# A minibinder against a DUF985 domain-containing protein

Target sequence: MSKASSTPINPDQLIGKLGLQPHPEGGHFRETFRDNPPEGQQRASSTAIYYLLKAGERSHWHRVDATEVWHWYAGDPLRLSIAANDEDTPEHMTLGPNISAGERPQGIVRKDEWQAAEPLGAWTLVGCTVAPGFDFAGFELAPKDWQPGTTTK

Starting binder, 89 residues: SKEEENKDFQKNWAEHLAKIVQKFVKIVEEYGGDEDYKDLVEFYKKMYKEDFERSFKQFLKEFEKRIGGGKPSEEIQEVLKMFEKVFLQ

This is the structural model for those sequences.
Amino acid sequence: MSKASSTPINPDQLIGKLGLQPHPEGGHFRETFRDNPPEGQQRASSTAIYYLLKAGERSHWHRVDATEVWHWYAGDPLRLSIAANDEDTPEHMTLGPNISAGERPQGIVRKDEWQAAEPLGAWTLVGCTVAPGFDFAGFELAPKDWQPGTTTK
Amino acid sequence: SKEEENKDFQKNWAEHLAKIVQKFVKIVEEYGGDEDYKDLVEFYKKMYKEDFERSFKQFLKEFEKRIGGGKPSEEIQEVLKMFEKVFLQ
């Protein structure tokens, strides 16, 4: 059991080892895979990123015109928040490894659903896969201080 | 027909490329005067520019395969002017 009791991984070491770059809205990320589009098509078949969030950082409300799957990899659990419409109160799930306690390793966000995320402890590392692949033509960032289910900006 | 397919091909690419530019312009319109968002606008400028450049490279490869030479359509040329104005001034 000696390896299980070794010094915990420092998130800054992970950022360095995985080549993650800062995101201006919080966290560090890098696209690791882009599946080139089939002949005659414009959009990649899929994309994948690493995404690391420390305590106090978050993925702010946004939506994408494709299905996104969050995959928990390491660290503390993550709250994933989803709303199908501007008017809906967000629903929450906890991404993490402790399935018997109700955590899930994967969370699915459907096309055009609002999504946000935050770590529930010191840090979380996830993967995010998008199919068809992520592009900025299909990305929408929510207004400052807005969230689903409110009329506040 | 091959002629209609080649025209539709370029029109579809022009629409996609224009959407990339238009989406970034919308970010500038919403956040461009706000000092608190300066880094965010610069980050997205870089990301949208890279997305356009990657997409245009894909278009050029498909254009060479299908058409083999000559000038791209007027729609493609207009999108390149938009790109230059927004990203390369």

## The site

The binder met the DUF985 domain-containing protein with two helices, over a surface made largely of loops. Target F136, A137 and F139 formed a hydrophobic patch, with helix 1 resting against the alanine and helix 2 against the aromatic rings. Helix 2 also reached target H23, P24, E25 and F29, and both helices touched the more polar target loop running from P37 to Q42.

All structures and effects on binding described here were computed, and none was measured. Each candidate was made from the working design, the best sequence up to that point, and compared with it.

## The hydrophobic patch and the polar loop

The I20V candidate was predicted to associate with the target about as readily as the starting design. Both side chains touched target A137 from helix 1, which suggested that isoleucine's extra carbon added little there. I20 was kept.

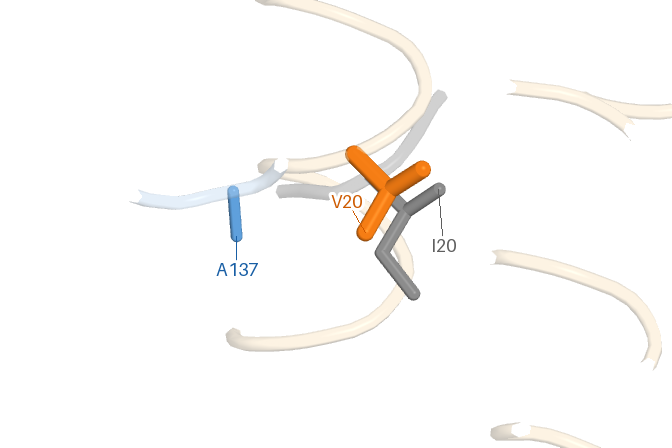
Binder mutation I20V beside target A137, with the old side chain in gray, the new one in orange and the target in blue. Dashes in these pictures mark polar contacts in a single prediction; the text counts only contacts that most of the models share.

For M47I, in helix 2, the predicted effect was weaker binding. Methionine had lain against target F136, and a shorter, β-branched isoleucine may have been less able to follow that ring. The new residue could not be placed reliably, so this remained a guess. M47 stayed.

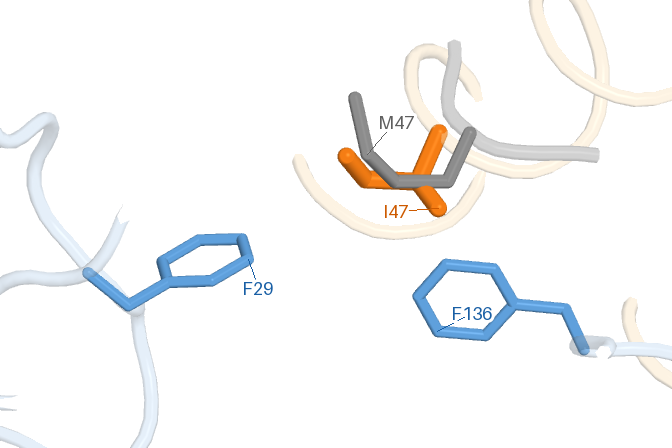
Binder mutation M47I with target F29 and F136.

Predicted binding after Q58R, also in helix 2, was on par with that of the working design. Glutamine had touched target P37 and hydrogen-bonded to the backbone of target Q42. Arginine kept the proline contact and bonded to the target backbone at P38 and Q41 instead, apparently an even exchange. It was not adopted.

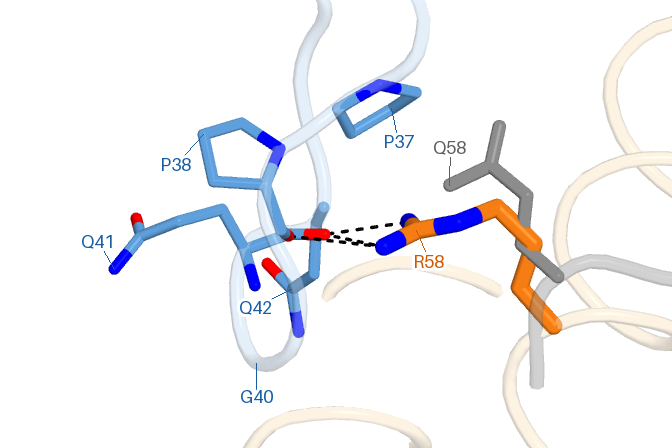
Binder mutation Q58R with target P37, P38, G40, Q41 and Q42.

Once K19V and E62K were made together, the binder was expected to grip the target more loosely than the working design did. In helix 1, valine retained lysine's contact with target A137. In helix 2, a glutamate close to the similarly charged target E39 became a lysine bonded to the backbone of target Q41. That looked favorable on paper, so the contacts did not explain the loss. Neither mutation was kept.

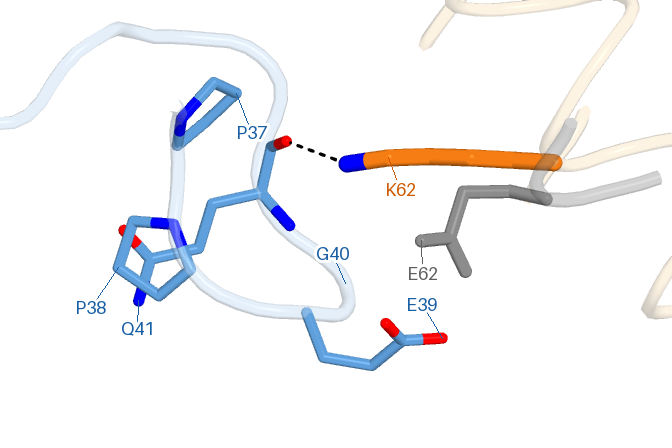
Binder mutation E62K with the target loop from P37 to Q41.

The K19Q candidate associated about as readily as the working design in the prediction. Glutamine still met target A137, and binder L40 picked up a contact with target L141. Lysine, valine and glutamine had all reached the alanine, so that contact seemed to need no charge. K19 remained.

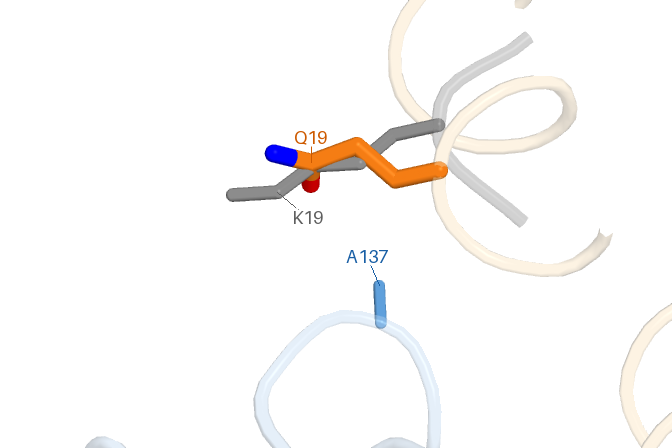
Binder mutation K19Q next to target A137.

The computed effect of K23N, in helix 1, was stronger binding. Lysine had simply leaned on target A137, whereas asparagine hydrogen-bonded to the backbone of target F136 and A137. A short amide can both donate and accept hydrogen bonds and has little flexibility to lose, which probably suited this exposed main chain. The candidate became the working design.

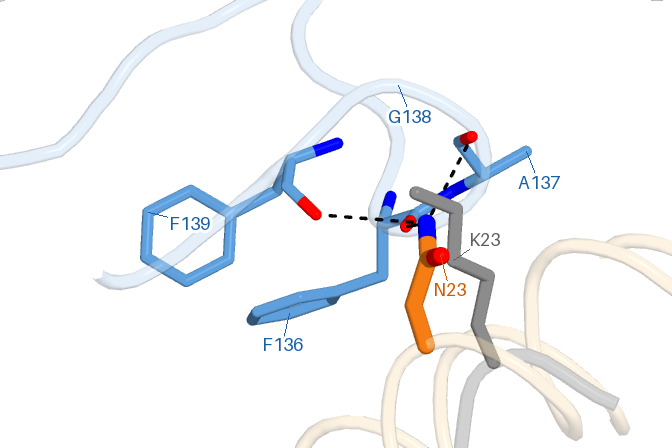
Binder mutation K23N with target F136, A137, G138 and F139.

Modelled binding after E62K alone was worse than that of the new working design. In this background, binder E62 had hydrogen-bonded to the backbone of target G40. Lysine bonded to that of target Q41, while binder Q58 lost its bond to target Q42. Lysine may therefore have disturbed the fit along this loop, and could have accounted for the earlier loss alongside K19V. E62 was retained.

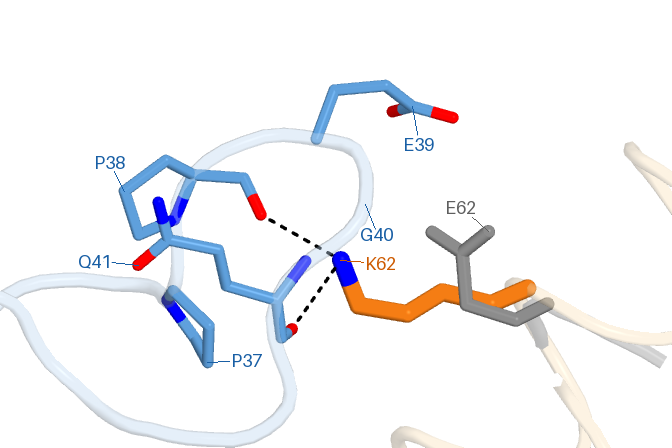
Binder mutation E62K beside target P37, P38, E39, G40 and Q41.

## Around target F136, F139 and L141

With Y31K in helix 1 and Y44F in helix 2, the binder was predicted to hold the target far more loosely. Binder Y31 had lain along target L141, P143 and K144 and bonded to the target backbone at A142 and K144. Binder Y44 had touched target H23, F136, F139 and L141, with a hydrogen bond to the histidine. Neither replacement could be positioned with confidence. Losing the ring at 31 or the hydroxyl at 44 could each have mattered, but their shares could not be separated. Both tyrosines stayed.

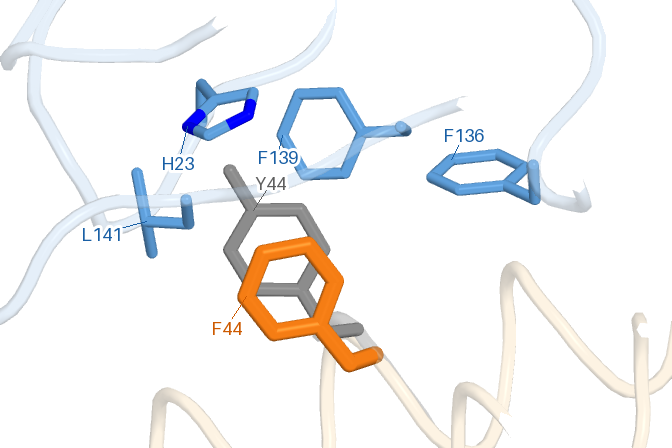
Binder mutation Y44F with target H23, F136, F139 and L141.

The Y48F candidate was predicted to associate more readily than the working design. Tyrosine at this helix 2 position had contacted target F136, and phenylalanine reached target F139 as well, although binder L40 lost touch with target P24. Removing the hydroxyl plausibly let the ring settle into the patch without burying a polar group. Y48F was carried forward with K23N.

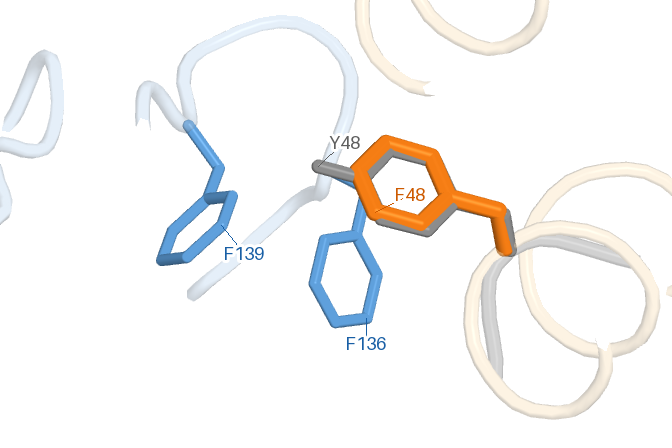
Binder mutation Y48F beside target F136 and F139.

For D51N, in helix 2, the predicted effect was neither stronger nor weaker binding. Asparagine removed a negative charge near target D135, touched that residue, and preserved the hydrogen bond to the backbone of target F136. Binder N23 and F24 gained contact with target F136, and binder M47 with target F134, but binder F48 slipped off target F139. These shifts may have cancelled out, and D51 was left in place.

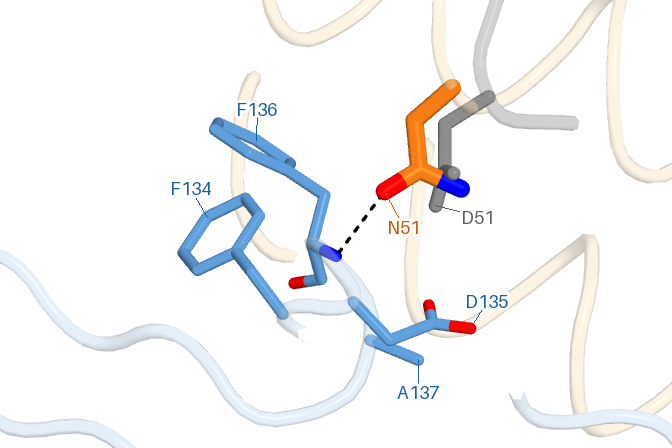
Binder mutation D51N with target F134, D135, F136 and A137.

## The rim and the aromatic center

Computed binding after N12S, in helix 1, matched that of the working design fairly closely. The backbone hydrogen bond to target Q42 persisted, and serine added a bond from its side chain. Such bonds compete with water, which may be why it brought no clear gain. N12 was kept.

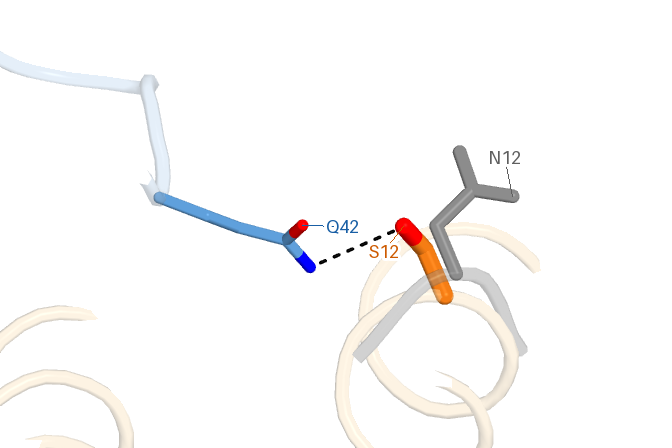
Binder mutation N12S next to target Q42.

Once D39E and F48Y were made in helix 2, the expected grip was looser than that of the working design. Binder D39 had only grazed target P24, and glutamate found no lasting contact. Restoring tyrosine at 48 gave up target F139, while binder I20 lost target F136 and binder L40 regained target P24. Since this reversed a mutation already tested alone, the hydroxyl was the likelier cause. The pair was dropped.

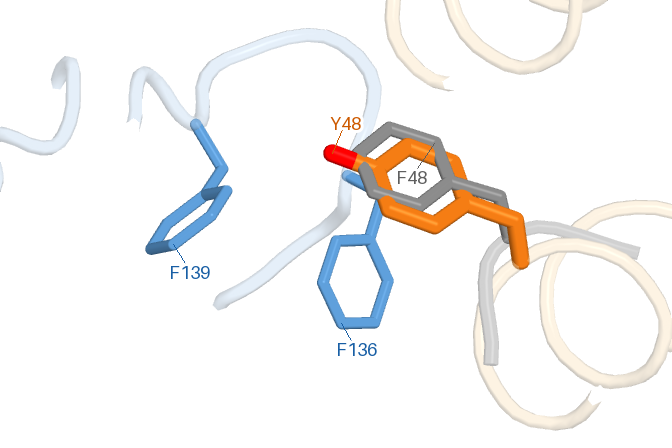
Binder mutation F48Y with target F136 and F139.

The Y44W candidate was modelled as associating less readily than the working design. Tryptophan met target F136, F139 and L141 just as tyrosine had, so the contacts offered no explanation, though the larger ring may have fitted less comfortably. Y44 stayed.

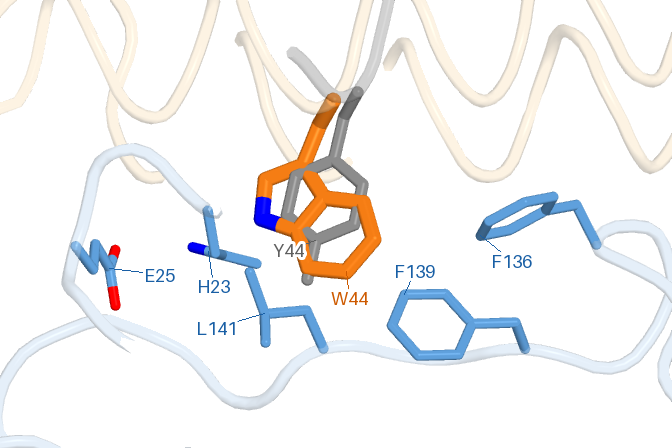
Binder mutation Y44W with target H23, E25, F136, F139 and L141.

The predicted effect of N23H with D39P was much weaker binding. The binder's new histidine kept the bonds to the backbone of target F136 and A137, bonded to that of target F139 and touched target G138. Proline, like aspartate, only brushed target P24. Nothing in these contacts accounted for the drop. Proline may have distorted helix 2, or histidine may have crowded the target loop, but neither was tested alone and neither was adopted.

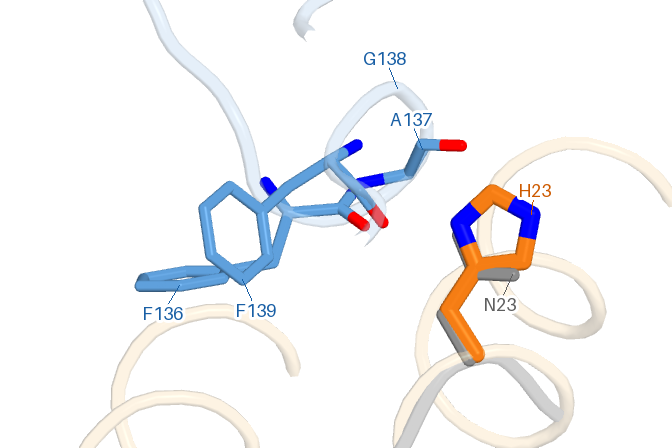
Binder mutation N23H beside target F136, A137, G138 and F139.

Predicted binding after F43K and Q58L, both in helix 2, was far better than that of the working design. Phenylalanine had rested on target H23, P24 and F29, whereas lysine lay along target P22 and P24. Leucine kept target P37 but gave up glutamine's contact with target Q42 and its bonds to the target backbone at Q41 and Q42. Elsewhere, binder H16 reached target R43, and binder L40 and Y44 reached target P24. The helices may have seated better as a whole, although neither mutation could be credited alone. Both were carried forward.

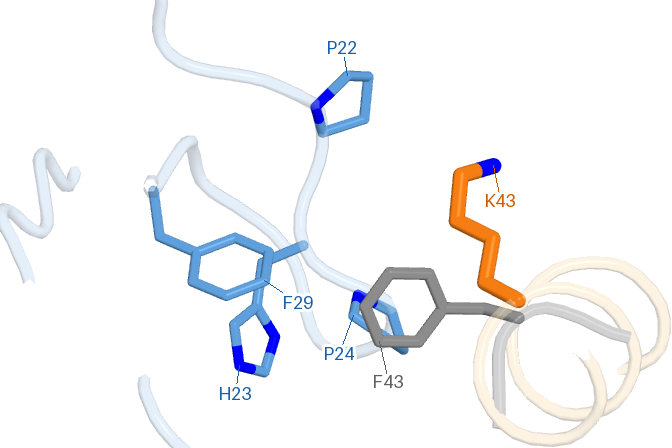
Binder mutation F43K with target P22, H23, P24 and F29.

## The whole interface

The best design overall combined K23N, F43K, Y48F and Q58L. It was predicted to bind far better than the starting design, and its interface was modelled with confidence.

Final binder sequence: SKEEENKDFQKNWAEHLAKIVQNFVKIVEEYGGDEDYKDLVEKYKKMFKEDFERSFKLFLKEFEKRIGGGKPSEEIQEVLKMFEKVFLQ

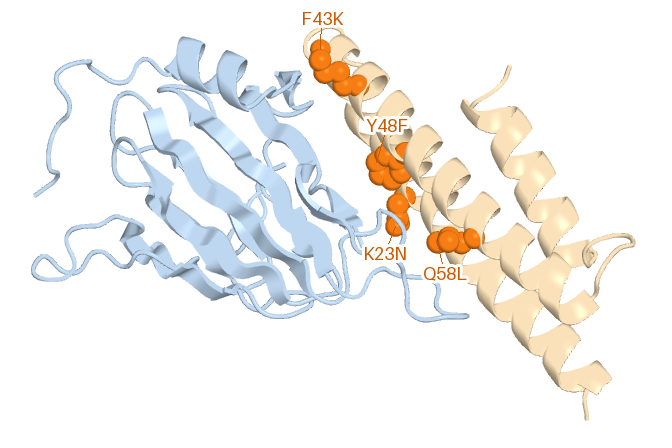
The final complex, with the target in pale blue, the binder in pale orange and side chains that differ from the start as orange spheres.

The predictions favored a binder that covered target F136 and F139 with well-fitted hydrophobic side chains: tyrosine over tryptophan at 44, methionine over isoleucine at 47, and phenylalanine over tyrosine at 48. Around that center they favored hydrogen bonds to the target backbone, from asparagine at 23 and either aspartate or asparagine at 51. Binder Y31 extended the interface along target L141 to K144, and binder D34, R54 and K65 formed salt bridges with target K144, D135 and E39, respectively, though these bridges were never tested. Lysine at 43 and leucine at 58, both lying against target prolines, were favored as a pair.

Binder positions 12, 19 and 20 tolerated modest substitutions without predicted gain. The predictions argued against lysine at 62, a hydroxyl at 48 and a larger ring at 44, and most strongly against Y31K with Y44F and N23H with D39P.